Interviewer: How does an antibody grip a surface where charged side chains, which are costly to strip of water, sit among small nonpolar ones? That is the problem posed by this bacterial YlxR family protein.

The target sequence is: MAKARRTPVRTCVACRQEAGKGELIRLVRTRDGAVTLDRTGRASGRGAYVHADGACLEVARKKRSIERALRAGMPPELWSEIGA

The starting Fv, with heavy chain (HC) and light chain (LC) each numbered sequentially, is: VH: QVQLVQSGAEVKKPGASVKVSCKASGYTFTNYVYHWVRQAPGQGLEWMGTIIPLGDITNYAQKFQGRVSMTRDTSTSTVYMELSSLRYEDTAVYYCARGPFGYSGPFGGGGRNSLDYWGQGTLVTVSS VL: QSVLTQPASVSGSPGQSITISCTGTSSDFRFYNYLSWYQQHPGKAPKLMIYEVSKRPSGVSSRFSGSKSGNTASLTISGLQAEDEADYYCFSYLKNLNYVFGGGTKLTVL

Backbone model:
């Protein structure tokens, strides 16, 4: 009989809880130092993960959690893009 | 068992303030966010604001800015909503409700941006 | 004033299926994946029926289902029963820790 497969987990930078990767938004620092949304989950480099919900996004915004994890600034327009 | 128990009904005069409490039990208080929602007689549900106990972060609906304050006491697992400068139209049932903070689980609750458990409601009557 | 528009009332007979709509403006369509539905009987607190558009909490009947198309979310109740007579609200996150309820829909079971 087939063994159940585990979904990869990551930690949300805002609430600090583990979740499946499919539940989290991945942000990645590009080579030029910009932070972008990694829609594929396969972009090269270190990522920061956050739940796409109001509480986690507001905590991340106020605590600068993504900026600290990636050592780069968040473009203001990116906040609007990931609010979904 | 998950419970949100609110303070009892209140009668207030115009211009006064009211503070409603909501005590959480049966789960880890700081793993959730708390919303305050009111309902005037015969009317729909109206979101008033949200407090995130972890980090003490609040945001209020624009309609209530300057009149509402939401606080928490983590040692008693309690959130509070205070509404000042009361008017007759503030007569309503006031609810607290929780939402999951980060985790989206199917058992016993809801997911992101949902209100999976509600307090019993607190009637606040503003009359002279 | 709600940015989520629901019909004021809908009705149906026992055994029928009915659908309640919740339509957002173009400015809030990004958040429809977080939309939830609540049932409220008179004198009682609301109860979560559907979260994240189409997911059903444990203990909610499979007669309740949710979907969306464009900027309209729908709650469908199949096999309508007398106890389904209640008010129904949609609820959504907007942005910057701001949330909104729809205006509510009264369901009457004839």
């Amino acid at each position: 009989m087939a063994k159940a497969r585990r979904t990869p987990v990551r930690t949300c930078v805002a609430c600090r809880q583990e979740a499946g990767k499919g539940e989290l938004i991945r942000l990645v620092r590009t080579r030029d130092g910009a932070v972008t949304l990694d829609r594929t989950g396969r972009a090269s480099g270190r990522g920061a993960y956050v739940h796409a919900d109001g509480a986690c996004l507001e905590v991340a915004r106020k605590k600068r959690s993504i900026e600290r994890a990636l050592r780069a600034g968040m473009p203001p327009e990116l906040w609007s893009e990931i609010g979904a | 068992q998950v419970q949100l128990v609110q303070s009892g009904a209140e009668v207030k005069k115009p211009g006064a303030s009211v503070k409603v409490s909501c005590k959480a039990s049966g789960y880890t208080f700081t793993n959730y966010v708390y919303h305050w929602v009111r309902q005037a007689p015969g009317q729909g549900l109206e979101w008033m604001g949200t407090i995130i106990p972890l980090g003490d972060i609040t945001n209020y609906a624009q309609k209530f800015q300057g009149r509402v304050s939401m606080t928490r006491d983590t040692s008693t697992s309690t959130v509070y909503m205070e509404l000042s400068s009361l008017r007759y139209e503030d007569t309503a049932v006031y609810y607290c409700a929780r939402g999951p903070f980060g985790y989206s689980g199917p058992f016993g609750g809801g997911g992101r941006n949902s209100l999976d458990y509600w307090g019993q409601g607190t009637l606040v009557t503003v009359s002279s | 004033q709600s940015v989520l528009t629901q019909p004021a009332s809908v009705s149906g007979s026992p055994g029928q299926s009915i659908t309640i709509s919740c339509t957002g403006t173009s400015s809030d369509f990004r958040f429809y994946n977080y939309l939830s539905w609540y049932q409220q009987h008179p004198g009682k607190a609301p109860k979560l029926m559907i979260y994240e558009v189409s997911k059903r909490p444990s203990g909610v009947s499979s007669r309740f289902s949710g979907s969306k198309s464009g900027n309209t979310a729908s709650l469908t109740i199949s096999g309508l029963q007398a106890e389904d007579e209640a008010d129904y609200y949609c609820f959504s996150y907007l942005k910057n820790l701001n949330y909104v309820f729809g205006g509510g829909t009264k369901l009457t079971v004839l």

Designer: Every structure and binding outcome here is an in silico prediction, not a measurement. The starting Fv has no reliably modelled position on the target. Each trial is compared with the template, the best design so far.

Interviewer: Which binds more tightly, the template or the HC Ile52Phe/Arg112Asn, LC Tyr93His variant?

Designer: The template is predicted to. Neither docks convincingly, so contacts cannot say which substitution matters.

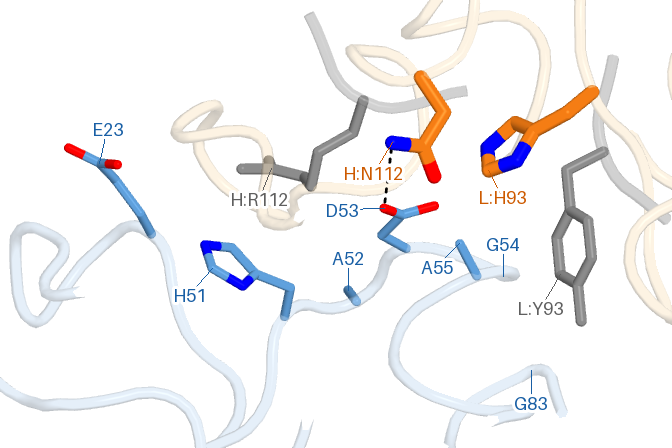
LC Tyr93His and HC Arg112Asn near target His51, Asp53 and Gly83, with old side chains gray, new ones orange and target residues blue. In every panel, a dashed line is a polar contact in that particular model; a bond that most other predictions lack is treated as absent in the text.

Interviewer: Does HC Phe101Pro do anything to binding?

Designer: Not really; it is predicted to be neutral. The proline, in CDR-H3, finds no lasting partner on the target.

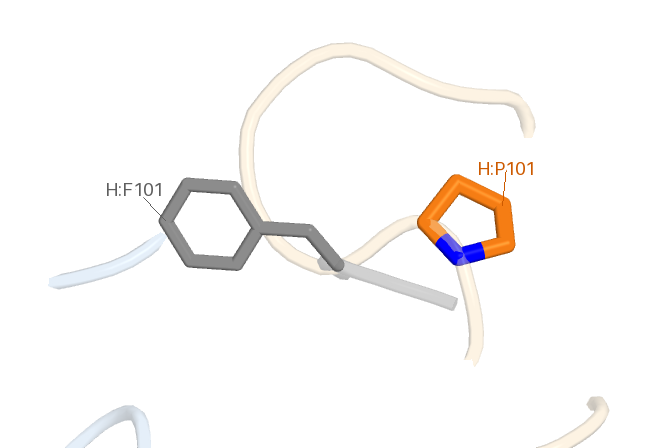
HC Phe101Pro, with the old binder laid onto the new pose and no target residue close enough to draw.

Interviewer: How does HC Phe101Arg/Gly102Val with LC Tyr34Val alter the interaction?

Designer: The predicted interaction is diminished. Two aromatic rings and a flexible glycine go at once, but the placement is too uncertain to reveal a cause.

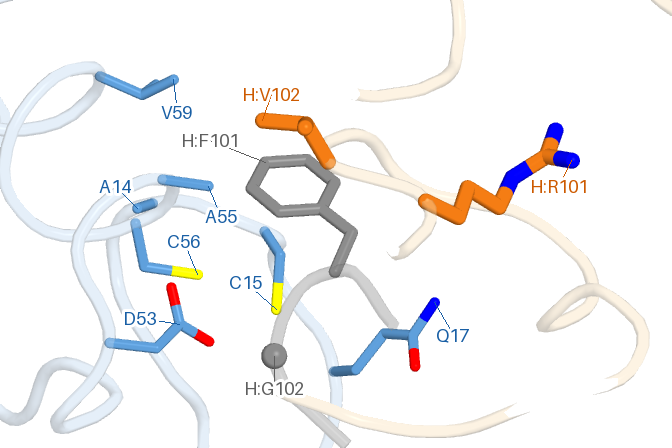
HC Phe101Arg/Gly102Val near target Cys15, Gln17, Ala55 and Val59.

Interviewer: Would HC Phe29Leu with LC Pro57Ala/Lys95Arg compromise the hold?

Designer: Unlikely; the modelled hold stays about the same. Each position keeps its nonpolar or positive character, and the docking remains unsettled.

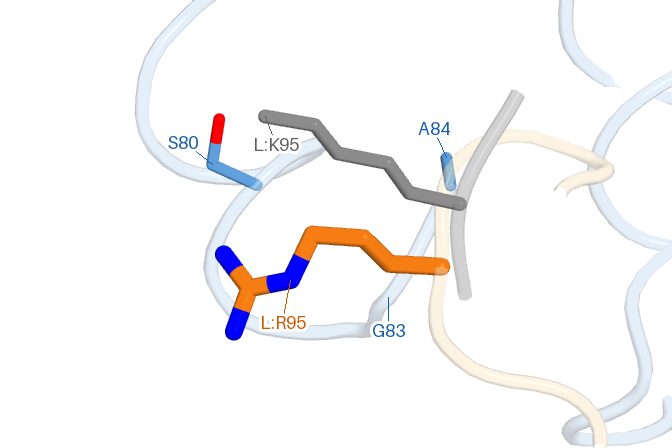
LC Lys95Arg near target Ser80, Gly83 and Ala84.

Interviewer: Compare HC Ile57Thr/Phe101Trp plus LC Tyr93Lys with the template.

Designer: The template binds more tightly in the prediction. Again there are no dependable contacts to explain the difference.

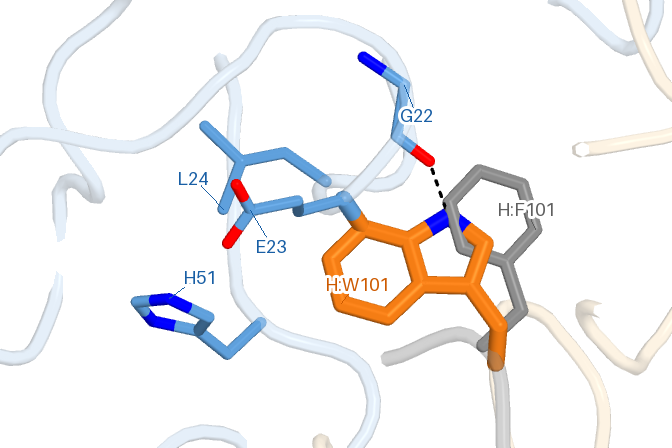
HC Phe101Trp near target Glu23, Leu24 and His51, with the old binder laid onto the new pose.

Interviewer: Does HC Phe101Val alone affect binding?

Designer: Yes, it weakens predicted binding. Losing the ring cannot be the whole explanation, since proline is tolerated, and the pose is too doubtful to say more.

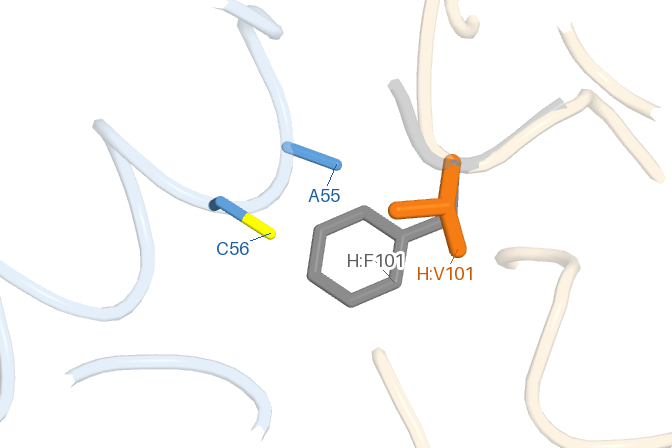
HC Phe101Val near target Ala55 and Cys56, with the old binder laid onto the new pose.

Interviewer: What does HC Gly99Gln do to the interaction?

Designer: It enhances it in the model, and this variant becomes the template. A definite pose emerges, although the glutamine only grazes target Ala55. So light a contact hardly explains the gain; replacing glycine at the base of CDR-H3 may steady the loop.

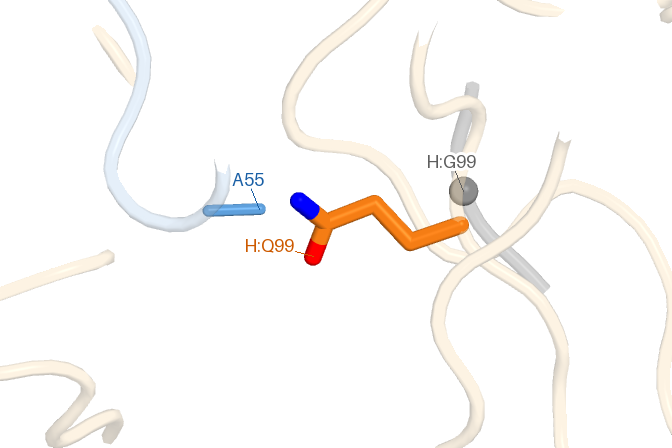
HC Gly99Gln beside target Ala55.

Interviewer: Would HC Ile57Leu/Tyr103Gly with LC Asn96Asp loosen the hold?

Designer: Unlikely; it is expected to tighten, and all three are carried forward. In CDR-H2, HC Ile57 rests on target Val59 and Lys62, while leucine also reaches Glu58 and Lys63. Its branch sits farther from the backbone, perhaps suiting the hydrocarbon stems of those helix residues.

HC position 103 only brushes target Gln17, before and after. In CDR-L3, LC position 96 trades a hydrogen bond to target Arg61 for a backbone-to-backbone bond with Gly83. The pose also shifts, so no single substitution earns the credit.

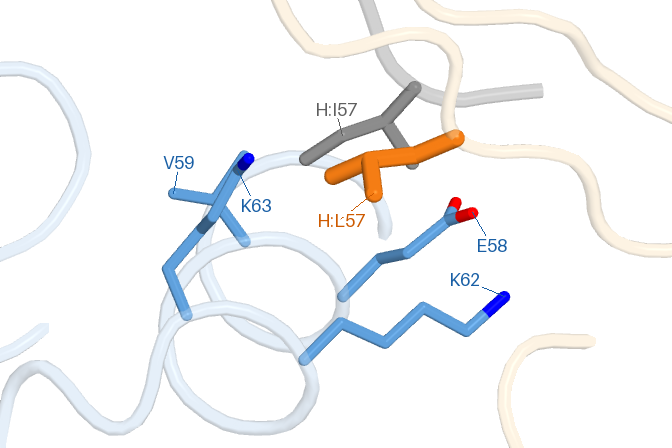
HC Ile57Leu beside target Glu58, Val59, Lys62 and Lys63.

Interviewer: Which binds more tightly, HC Leu57Thr or the template?

Designer: The template, by a wide predicted margin. Threonine keeps target Glu58 and hydrogen-bonds to Lys62, but gives up packing on Val59, Lys62 and Lys63. Other contacts go too, including the HC Thr58 backbone bond to target Lys62. I infer that an exposed hydrogen bond poorly repays the lost nonpolar cover.

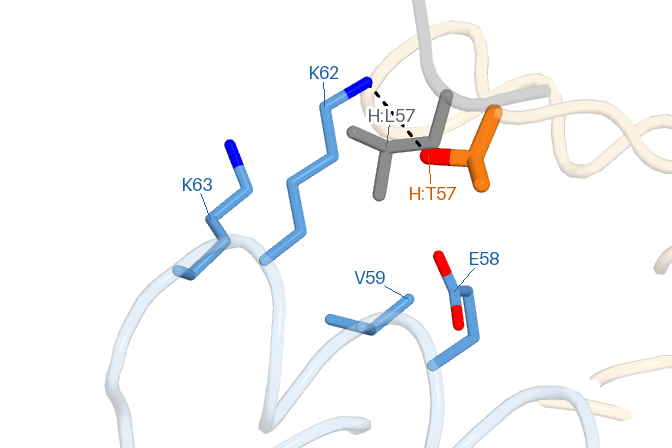
HC Leu57Thr beside target Glu58, Val59, Lys62 and Lys63.

Interviewer: Does HC Gly103Ser with LC Arg30Lys/Tyr34Asp change binding?

Designer: Yes, computed binding weakens. The serine bonds to target His51 and, through backbone, to Gln17. But in CDR-L1, LC position 30 leaves target Ile25 and only skims Gly83, while LC Asp34 loses the tyrosine's packing on target Ala52 and Asp53. The pose shifts, and HC Arg112 loses its bond to target His51. Putting a carboxylate where a ring met an acidic residue may hurt, though that substitution is not isolated.

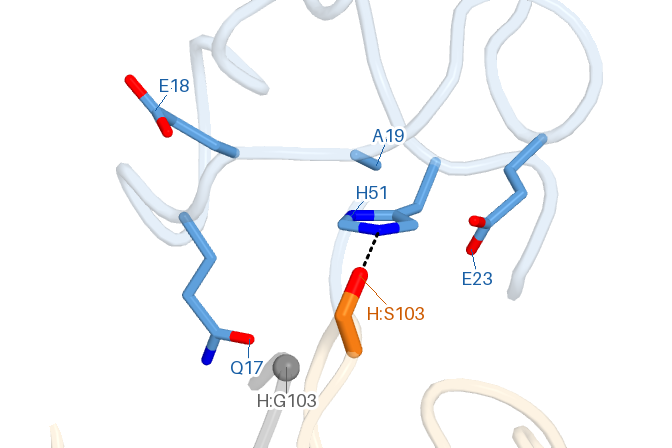
HC Gly103Ser near target Gln17, Glu23 and His51, with the old binder laid onto the new pose.

Interviewer: How does HC Gly55Tyr/Arg112Gln with LC Arg30Gly alter the interaction?

Designer: The modelled interaction is enhanced, and this is the new template. HC Gly55 scarcely reaches target Lys63, whereas tyrosine lies against both Lys63 and Val59, extending the CDR-H2 cover.

In CDR-H3, HC Gln112 gives up arginine's salt bridge to target Asp53, but still packs on His51 and Asp53, keeps the hydrogen bond to His51 and adds one to Gln17. HC Gln99 now bonds to target Asp53, perhaps compensating. LC Gly30 drops the contact with target Ile25, so the gain plausibly comes from the HC, though the substitutions are not separated.

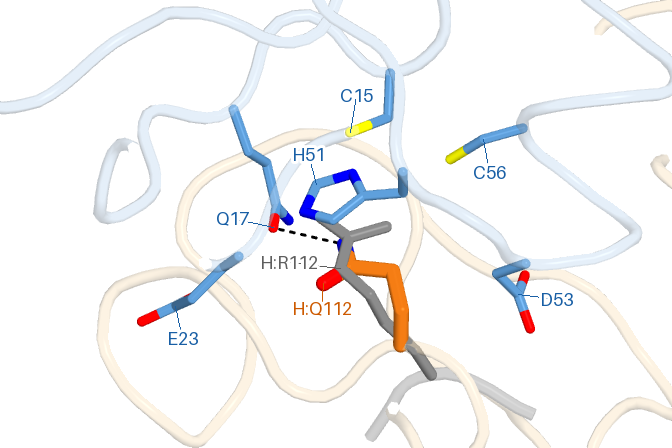
HC Arg112Gln near target Gln17, His51 and Asp53.

Interviewer: Would LC Phe31Trp compromise the hold?

Designer: Probably not; the predicted hold is about the same, so the template stays. The larger CDR-L1 ring moves from target Ile82 to Ile25, apparently an even trade between nonpolar partners.

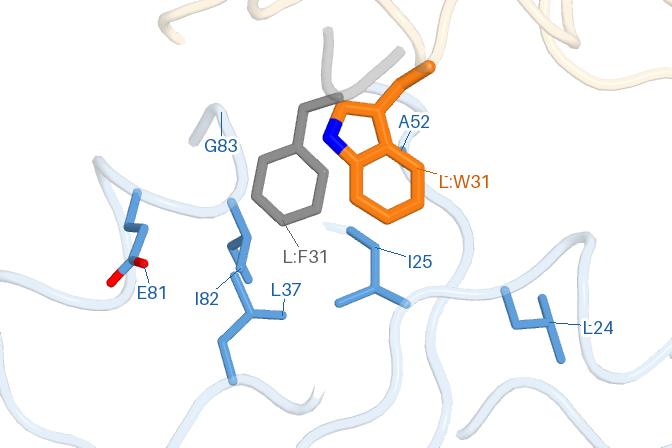
LC Phe31Trp near target Ile25 and Ile82.

Interviewer: How does LC Glu52Gln compare with the template?

Designer: They look equivalent in the model, and the glutamate stays. It lies in CDR-L2 near the like charge of target Glu23, which glutamine only grazes. Removing that repulsion might be expected to help, but water may already screen it. Contacts are also lost, between HC Gly110 and target Gln17 and between LC Tyr93 and target Gly83.

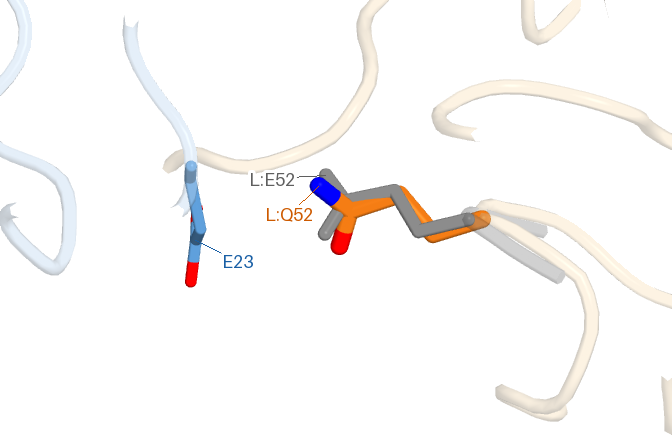
LC Glu52Gln beside target Glu23.

Interviewer: Does HC Phe101Trp by itself do anything?

Designer: Not really; predicted binding is about level, and phenylalanine stays. It nestles against target Cys15, Ala55, Cys56 and Val59. Tryptophan keeps only Cys15 and Val59, along with the backbone bond to Gln17, so the extra bulk seems to buy nothing.

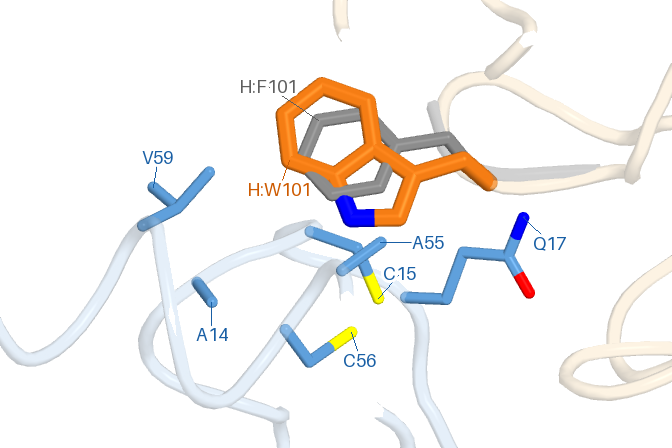
HC Phe101Trp near target Cys15, Gln17, Ala55, Cys56 and Val59.

Interviewer: What does HC Gly110Lys/Gln112Tyr with LC Tyr99Arg do to the interaction?

Designer: It greatly diminishes it in the prediction. HC Lys110 loses glycine's backbone bond to target Gln17. HC Tyr112 forfeits the bonds to target Gln17 and His51 and only brushes Asp53. LC Tyr99, in CDR-L3, packs on target Asp53 and Gly54 and hydrogen-bonds to Asp53 and the backbone of Gly54 and Ala55; arginine exchanges all that for a salt bridge to Glu58. The pose shifts, probably because several close-fitting polar contacts fail together.

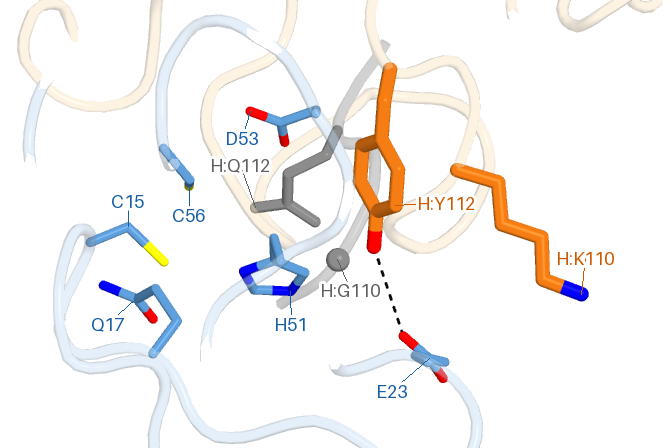
HC Gln112Tyr/Gly110Lys near target Gln17, His51 and Asp53.

Interviewer: Which design is best overall?

Designer: The one carrying HC Gly55Tyr/Ile57Leu/Gly99Gln/Tyr103Gly/Arg112Gln and LC Arg30Gly/Asn96Asp. It is predicted to bind far better than the start, with a confidently modelled interface.

Its sequence is: VH: QVQLVQSGAEVKKPGASVKVSCKASGYTFTNYVYHWVRQAPGQGLEWMGTIIPLYDLTNYAQKFQGRVSMTRDTSTSTVYMELSSLRYEDTAVYYCARQPFGGSGPFGGGGQNSLDYWGQGTLVTVSS VL: QSVLTQPASVSGSPGQSITISCTGTSSDFGFYNYLSWYQQHPGKAPKLMIYEVSKRPSGVSSRFSGSKSGNTASLTISGLQAEDEADYYCFSYLKDLNYVFGGGTKLTVL

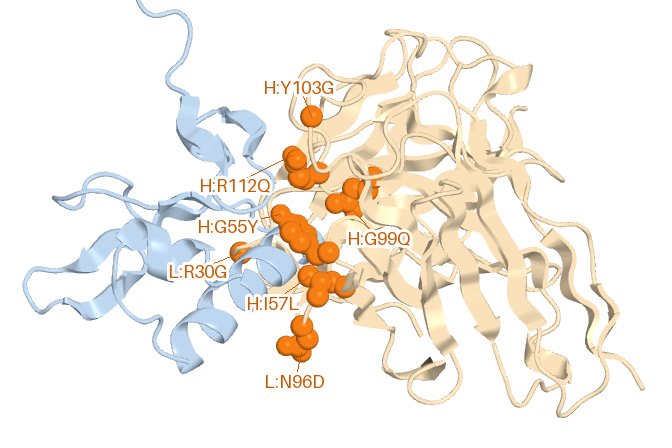
The whole final complex, with the target pale blue, the binder pale orange and side chains that differ from the start as orange spheres.

Interviewer: What does this target want from a binder?

Designer: The predictions favor nonpolar cover along the target helix from Gly54 to Lys63, supplied by HC Ile52, Tyr55, Leu57 and Phe101 and LC Leu97. Leucine at HC 57 has the clearest support.

Beside that helix, they favor neutral hydrogen-bonding groups: HC Gln99 and LC Tyr99 for target Asp53, HC Gln112 for target Gln17 and His51, and the backbones of HC 101, 103 and 110 for target Gln17. LC Tyr34 covers target Ala52, while LC Tyr93 and the LC Asp96 backbone hold target Gly83.

They disfavor a small polar residue at HC 57 and, less certainly because those substitutions come in groups, charges in place of the contacting LC tyrosines or bulky replacements at HC 110 and 112. Larger rings at HC 101 or LC 31, or neutralizing LC Glu52, bring no predicted gain.